# A nanobody against a BON domain-containing protein

The target is a BON domain-containing protein from a Planctomycetales bacterium.

Target sequence: MSRMPAVTARPNVDRPHAPYHDSPTTNGTVERIAEQAEKNLRDSPYLVLRNVLCDFDGHVLTLRGRLPSFHMKQVAQTIVGNLEAVQRVDNRIEVHSCH

Starting nanobody, numbered sequentially along the chain: QVQLQESGGGLVQAGGSLRLSCAASGNTFNIDFMGWYRQAPGKERELVASISSEGYTVYADSVKGRFTISRDNAKNTVYLQMNSLKPEDTAVYYCAALVLLGGGYDDPYGDYTEYWGQGTQVTVSS

Computed backbone of the complex, before any changes:
Amino acid sequence: MSRMPAVTARPNVDRPHAPYHDSPTTNGTVERIAEQAEKNLRDSPYLVLRNVLCDFDGHVLTLRGRLPSFHMKQVAQTIVGNLEAVQRVDNRIEVHSCH
Amino acid sequence: QVQLQESGGGLVQAGGSLRLSCAASGNTFNIDFMGWYRQAPGKERELVASISSEGYTVYADSVKGRFTISRDNAKNTVYLQMNSLKPEDTAVYYCAALVLLGGGYDDPYGDYTEYWGQGTQVTVSS
């Protein structure tokens, strides 16, 4: 058997835990959307995107952090904006470009 | 130094198709990914699609299922196949290339240089 860590490369162990209600929109759902957004960024092949933090208020997902280019800022926004529950992205990422 | 040349824009009826091409020349060995942006009059430039050298793709939600990005690494050329075009797709489409010059994958301030084409007009009439 290959040696896999018994825990987790997987962010799922970071999931908060909160008990779900049958409602499609609960406090746990808001927290899971932010966690899923951060997971999608971490799972991309662009390692700099792992530096992006997400906060979700139920409608607007806010992105914060620093990225090395405008293109990477837009890639981050596109990845998280594809989540169904996200109506708007407030992209507050700061760009530090070498040009 | 990288130069980008777009082609394939034009006028098309709603429901029609166009294929954009963007050829990169110059020092192309360090191109990490290429992509397409668009800018309609009075709007901000937005990412339409990007593709990494290994084939990882990202699409704006507004174009998913209709647009396909592809890349020929041997020719350093990226393509955007645009199907089922709508009047709201009308914009100037810009090619972009991103070159990683330094820094590690874990460095949040890695040195990237962005290169942009001059743009090609796509007009979708209703």
């Amino acid at each position: 058997m290959s040696r896999m860590p018994a825990v987790t490369a997987r962010p799922n162990v970071d999931r908060p835990h909160a008990p779900y209600h049958d409602s499609p929109t609960t406090n746990g759902t808001v927290e899971r959307i932010a966690e899923q957004a951060e997971k999608n960024l971490r799972d991309s092949p662009y390692l700099v995107l792992r530096n992006v933090l997400c906060d979700f208020d139920g409608h607007v997902l806010t992105l914060r952090g620093r990225l090395p280019s405008f293109h990477m800022k837009q890639v981050a926004q596109t990845i998280v904006g594809n989540l169904e529950a996200v109506q708007r992205v407030d992209n507050r990422i700061e760009v530090h470009s070498c040009h | 130094q990288v130069q980008l040349q777009e082609s394939g824009g034009g006028l098309v009826q709603a429901g029609g198709s166009l294929r954009l091409s963007c050829a990169a020349s110059g020092n192309t060995f360090n191109i990490d990914f290429m992509g397409w942006y668009r800018q309609a009059p009075g709007k901000e430039r937005e990412l339409v699609a990007s593709i990494s050298s290994e084939g990882y793709t990202v699409y704006a939600d507004s174009v998913k299922g209709r647009f396909t990005i592809s890349r020929d690494n041997a020719k350093n050329t990226v393509y955007l196949q645009m199907n089922s075009l709508k009047p709201e797709d009308t914009a100037v489409y810009y090619c972009a290339a991103l070159v990683l010059l330094g820094g590690g994958y874990d460095d949040p301030y890695g040195d990237y240089t962005e290169y942009w084409g001059q743009g090609t007009q796509v007009t979708v009439s209703s």

All structures here are computer models, and the effects on binding are predictions that no experiment has checked.

## The target's Tyr46 and its neighbors

The double mutant p.Tyr56Trp/p.Asp111Glu is a better predicted binder than the starting nanobody and becomes the parent sequence. The starting nanobody has no reliable modeled placement on the target. Now Trp56, in CDR2, lies against the target's Ser44, Pro45, Tyr46, Val75 and Ile79, while Glu111, in CDR3, rests on target Cys98. A broad indole ring plausibly suits that largely nonpolar patch, but the two mutations arrive together, so neither can take the credit alone.

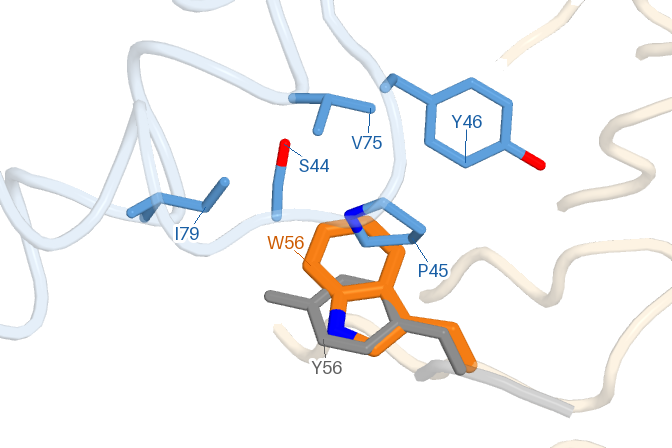
Close-up of p.Tyr56Trp, with the old side chain in gray, the new one in orange, and target Ser44, Pro45, Tyr46, Val75 and Ile79 in blue. Each close-up shows one of several predicted models, with close polar atoms joined by dashes; the text goes by what most predictions agree on, which may be fewer bonds.

In CDR1, p.Phe33Met is predicted to boost binding greatly and is carried forward. Phe33 sits against the target's Tyr46, His71 and Met72; methionine keeps these partners and also reaches Val75. Its flexible, unbranched chain probably fits among them more easily than a rigid ring.

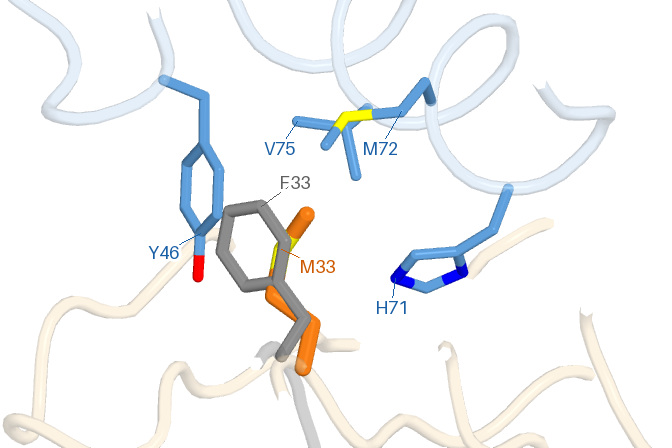
Position 33 in p.Phe33Met, with target Tyr46, His71, Met72 and Val75.

## Around the target's Val48 and the His71 helix

The CDR3 mutant p.Pro108Asn/p.Gly110Ser is predicted to be tolerated but brings no advantage, so the parent sequence stays. Pro108 leans on target Leu47, whereas Asn108 only grazes Asn51. Ser110, like the glycine it replaces, merely brushes the target's Val48 and Pro68. Elsewhere, binder Val58 picks up target Val75, which may offset the lost packing.

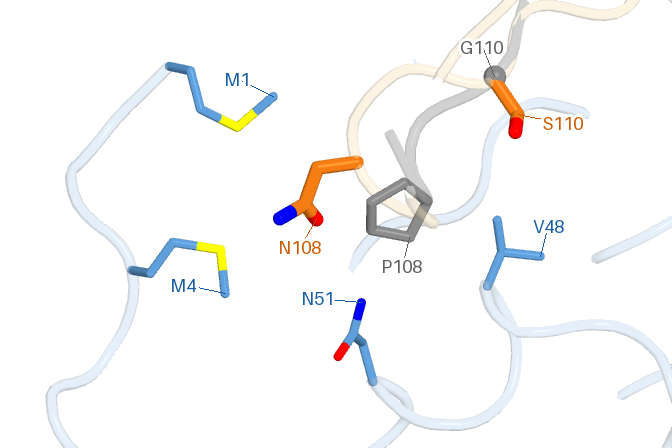
The p.Pro108Asn/p.Gly110Ser mutant, with the earlier binder overlaid on the new pose, near target Val48 and Asn51.

With p.Ser50Tyr in CDR2, the nanobody is a much poorer predicted binder, and the mutation is dropped. Ser50 hydrogen-bonds to target His71. Tyrosine also makes such a bond and adds packing against His71 and Val75, and new contacts appear elsewhere, but binder Met33 loses the target's His71 and Met72. The large ring probably crowds a site that was already well filled: extra contacts need not mean a better fit.

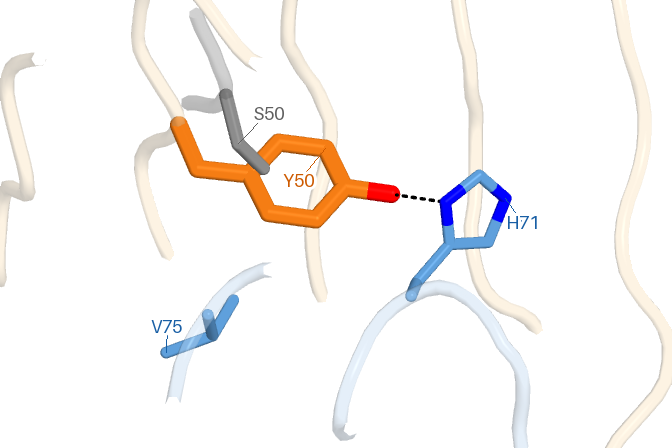
Position 50 in p.Ser50Tyr, beside target His71 and Val75.

In CDR3, p.Tyr112Ser/p.Thr113Tyr performs on a par with the parent sequence in silico and is not kept. Tyr112 covers the target's Pro68 and Met72; serine trades this for a hydrogen bond to the Pro68 backbone. Thr113 has no consistent partner, whereas Tyr113 packs against target His99 and hydrogen-bonds to it. Among other shifts, binder Leu100 gains target Tyr46 and binder Pro108 leaves target Leu47. Gains and losses may cancel, so neither mutation can be assumed neutral alone.

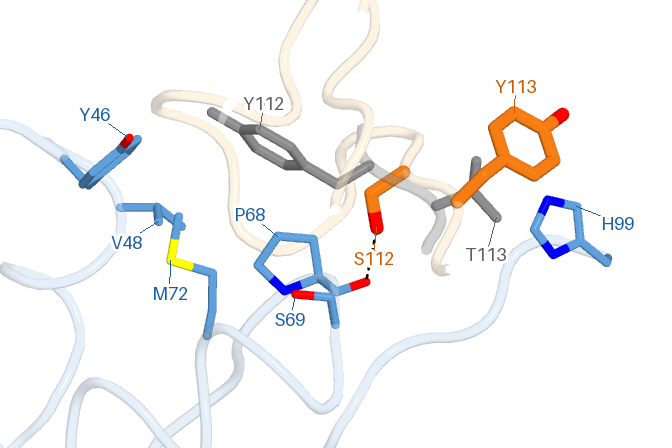
The p.Tyr112Ser/p.Thr113Tyr pair, with target residues including Pro68, Met72 and His99.

The combination p.Met33Phe/p.Thr113His is predicted to be severely damaging and is discarded. The model no longer places the nanobody with confidence, so there are no new contacts to set against Met33's fit among the target's Tyr46, His71, Met72 and Val75. Undoing p.Phe33Met probably explains part of the loss. However, an earlier design with Phe33 did have a defined placement, so His113 may contribute too.

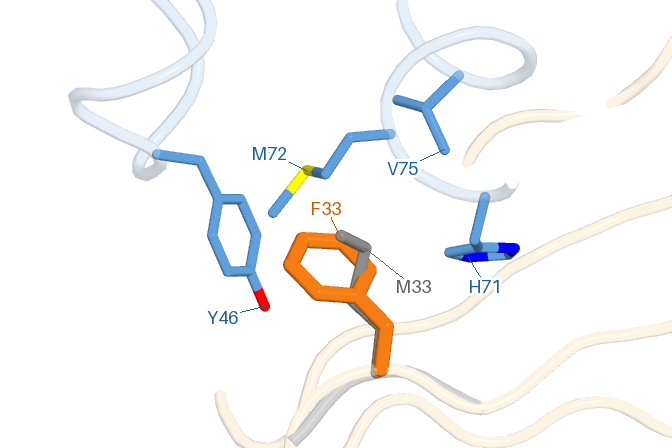
The p.Met33Phe mutation, overlaid on the parent's pose, with target Tyr46, His71, Met72 and Val75.

Next, p.Tyr112Glu underperforms the parent sequence in silico and is set aside. Glutamate still touches target Pro68 and adds a hydrogen bond to Ser69, but gives up the tyrosine's contact with Met72. Binder Met33 also loses target Val75, and binder Pro108 loses target Leu47. A charged group seems a poor substitute for a ring on this nonpolar surface.

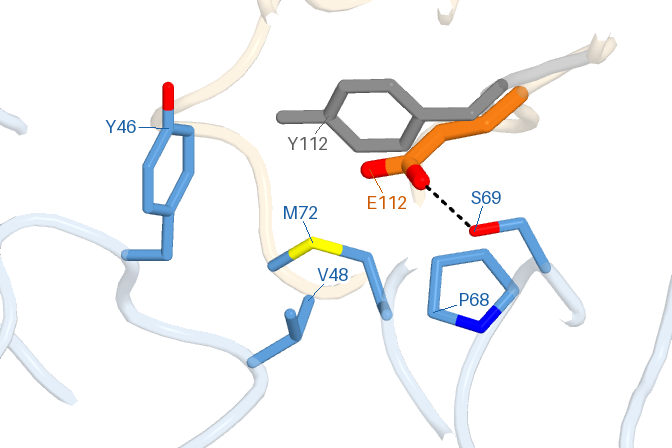
Position 112 in p.Tyr112Glu, with target residues including Pro68, Ser69 and Met72.

Predicted binding is essentially unchanged by p.Tyr109Trp, which is not adopted. This CDR3 tyrosine only skims target Val48, and tryptophan only skims Val48 and Asn51. A larger ring apparently offers little where it has no surface to settle on.

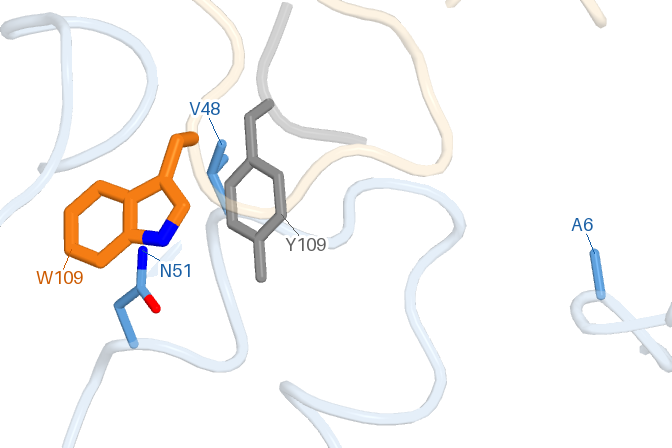
Position 109 in p.Tyr109Trp, with target Ala6, Val48 and Asn51.

## The target's Tyr46 and Pro68–His71 segment

The CDR1 mutation p.Asp32Gly is predicted to destabilize the complex markedly and is rejected. Asp32 both packs against target Tyr46 and hydrogen-bonds to it. Glycine offers a backbone hydrogen bond but no side chain to pack. Binder Trp56 also loses Tyr46, and binder Met33 loses target Val75, suggesting that a side chain at position 32 helps hold this whole cluster in place.

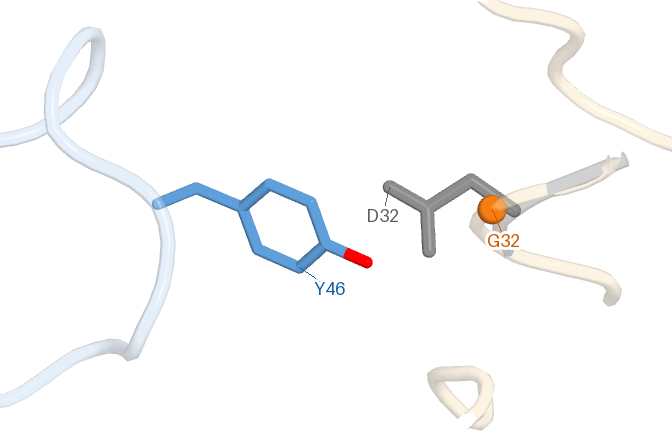
Position 32 in p.Asp32Gly, next to target Tyr46.

In CDR3, p.Glu114Met is predicted to diminish binding sharply, so the parent sequence stands. Glu114 lies against target Phe70 and hydrogen-bonds to the backbone of His71. Methionine packs against both residues but loses the bond. Backbone NH groups at the start of a helix lack partners within it, and a carboxylate probably satisfies them as methionine cannot.

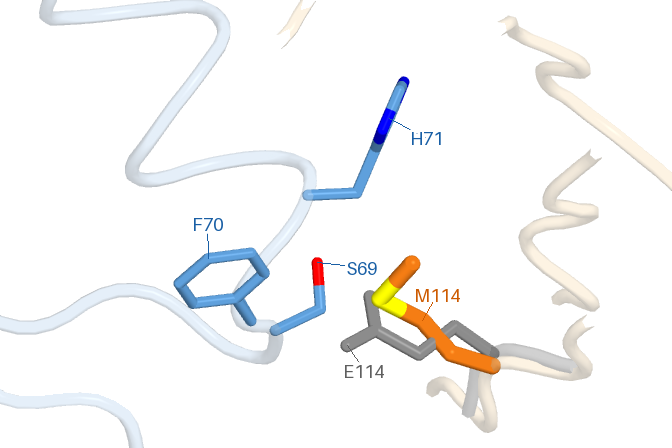
Position 114 in p.Glu114Met, with target Ser69, Phe70 and His71.

The mutation p.Gly110Pro is predicted to be advantageous, and this mutant becomes the parent sequence. Where glycine hardly reaches the target's Val48 and Pro68, the proline ring packs against Val48. Proline also restricts the backbone and may steady CDR3 in its bound shape. Serine, tried here earlier as part of a pair, offers neither that packing nor that rigidity.

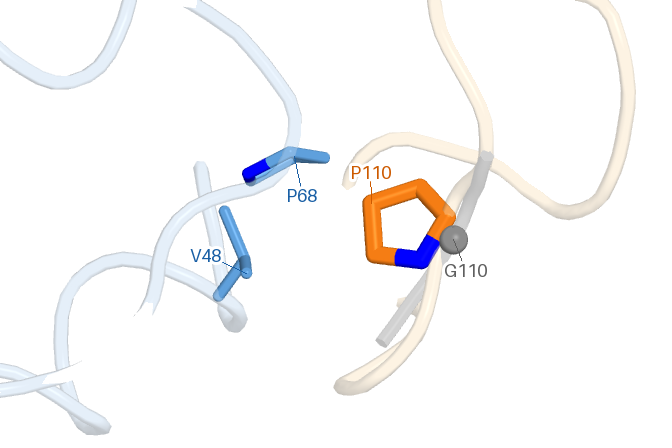
Position 110 in p.Gly110Pro, with target Val48 and Pro68.

Against this new parent sequence, p.Glu114Asn is a poorer predicted binder and is not retained. Glu114 now hydrogen-bonds to target Ser69 and to the backbone of Phe70 and His71, while packing against Phe70. The shorter, neutral asparagine keeps the backbone bonds but loses both the Ser69 bond and the packing. Taken with the methionine result, this suggests that the site rewards glutamate's combination of reach and hydrogen bonding, and perhaps its charge.

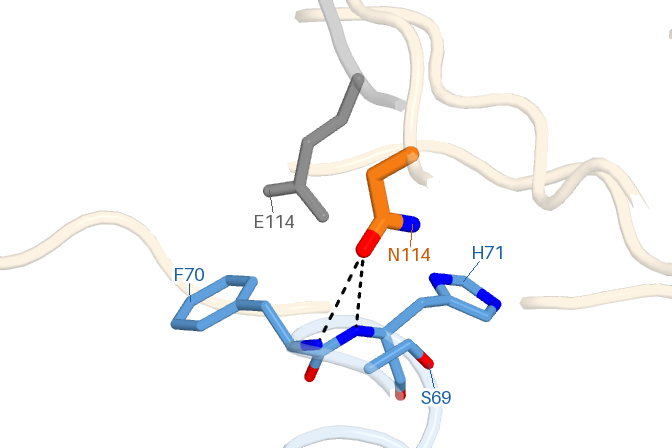
Position 114 in p.Glu114Asn, alongside target Ser69, Phe70 and His71.

The p.Tyr112Arg mutant falls far below the parent sequence in silico and is discarded. In place of tyrosine's packing on the target's Pro68 and Met72, arginine makes only glancing contact with Val48 and Pro68. The nanobody shifts position, and binder Pro108 loses its backbone hydrogen bond to target Asn51, while binder Pro110 comes off Val48. Neither a positive nor a negative side chain appears to suit this spot.

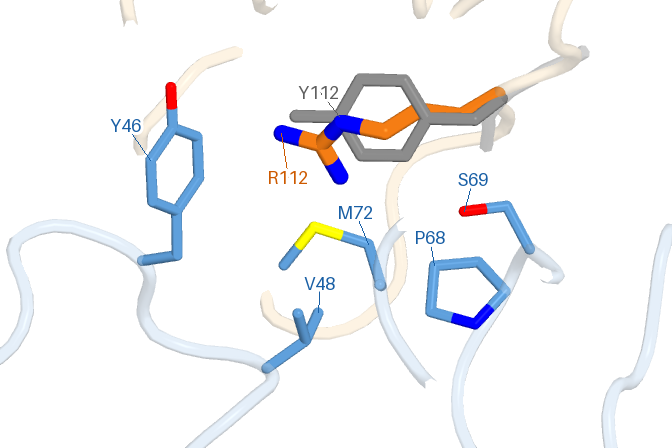
Position 112 in p.Tyr112Arg, with target residues including Val48, Pro68 and Met72.

## Side chains facing the target's His71 and Tyr46

In CDR1, p.Gly35Asn is predicted to be highly damaging and is left behind. Gly35 lies just within reach of target His71, and with asparagine the model finds no dependable binding position. There may be no room for a side chain here, or the nanobody's own fold may be disturbed; the contacts cannot tell us which.

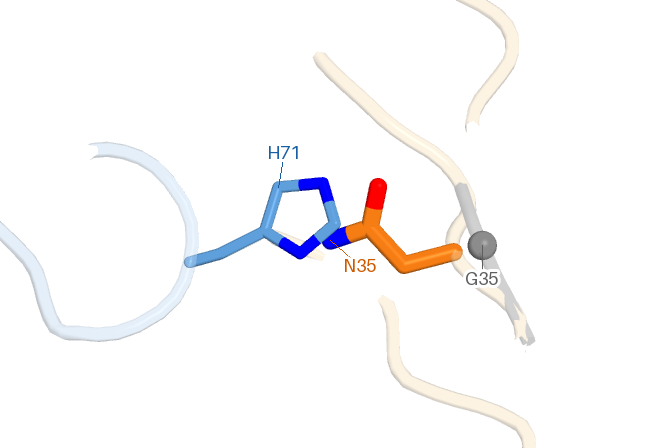
The p.Gly35Asn mutant, overlaid on the parent's pose, near target His71.

The substitution p.Ser50Pro is predicted to be tolerated, without a gain, and Ser50 stays. Proline gives up the hydrogen bond to target His71 and packs against Val75 instead. Since tyrosine retains that bond yet fares much worse in silico, compactness seems to matter more here than the bond itself.

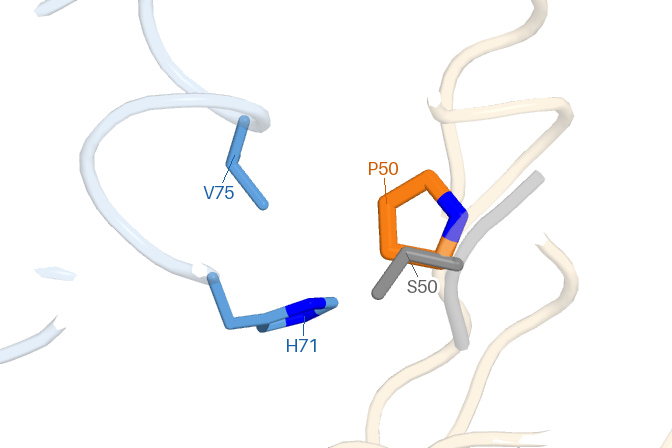
Position 50 in p.Ser50Pro, with target His71 and Val75.

The CDR3 pair p.Leu98Ile/p.Tyr105Lys leaves predicted binding about level and is not carried forward. Leu98 touches the target's His71 and Met72, while isoleucine keeps only His71. Lys105 preserves the tyrosine's packing on target Tyr46 and its backbone-to-backbone hydrogen bond with target Leu47, and also reaches Pro45. Binder Met33 loses target Val75, but binder Tyr109 gains packing on the target's Val48 and Arg66 and a hydrogen bond to the Leu67 backbone, possibly balancing the losses.

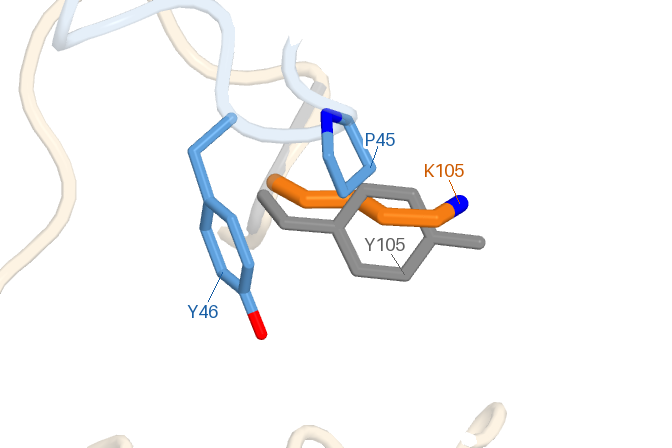
The p.Tyr105Lys mutation, with target Pro45 and Tyr46.

On its own, p.Tyr105Leu is predicted to be neutral, and the parent sequence is unchanged. Leucine packs against target Tyr46 and maintains the backbone hydrogen bond with target Leu47, just as tyrosine does. An aromatic ring appears unnecessary for either role.

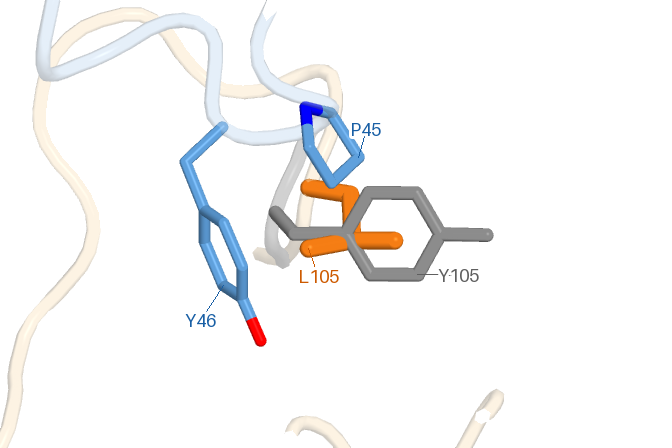
Position 105 in p.Tyr105Leu, near target Pro45 and Tyr46.

The mutant p.Asp32Glu/p.Tyr105Trp roughly matches the parent sequence in silico and is not adopted. Glu32 loses the hydrogen bond to target Tyr46 but, unlike glycine, still packs against it. Trp105 gives up both Tyr46 and the backbone bond, and only brushes target Leu47. Binder Met33 loses the target's Met72 and Val75, while binder Tyr109 again engages Val48, Arg66 and the Leu67 backbone. That may compensate, though the contacts do not fully explain the even result.

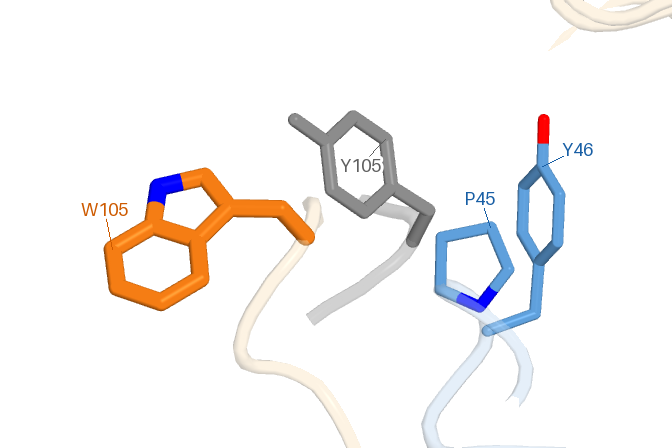
The p.Tyr105Trp mutation, with target Pro45 and Tyr46.

## What the predictions favor at this interface

The best design carries p.Phe33Met/p.Tyr56Trp/p.Gly110Pro/p.Asp111Glu. It is a far better predicted binder than the starting nanobody, with a confidently modeled interface.

Final sequence: QVQLQESGGGLVQAGGSLRLSCAASGNTFNIDMMGWYRQAPGKERELVASISSEGWTVYADSVKGRFTISRDNAKNTVYLQMNSLKPEDTAVYYCAALVLLGGGYDDPYPEYTEYWGQGTQVTVSS

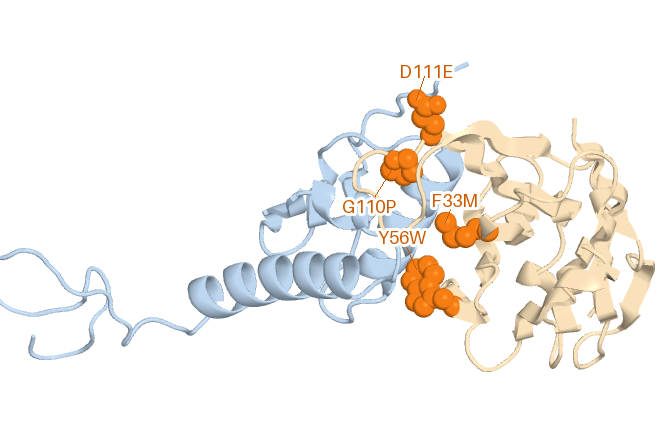
The whole final complex, with the target in pale blue, the binder in pale orange and the side chains that differ from the start as orange spheres.

The predictions favor close nonpolar packing around the target's Tyr46 and the helix bearing His71, Met72 and Val75. On the binder, that means a flexible methionine at 33 and a side chain at 32 that can lean on target Tyr46. Trp56 spans the adjoining patch, although its benefit is not separated from that of Glu111. The binder's framework also takes part, with Tyr37, Leu47 and Trp116 resting on the same helix, but these positions are not varied.

In CDR3, the models favor glutamate at 114 to hydrogen-bond with the start of that helix, proline at 110 against target Val48, and tyrosine over a charged residue at 112, against target Pro68 and Met72. Binder positions 105 and 109 are more permissive, with no predicted gain from the replacements tried.

The predictions argue against bulk at binder position 50, replacing Gly35 with asparagine, removing the side chain at 32, restoring phenylalanine at 33, placing a charge at 112, and exchanging Glu114 for a shorter or nonpolar residue.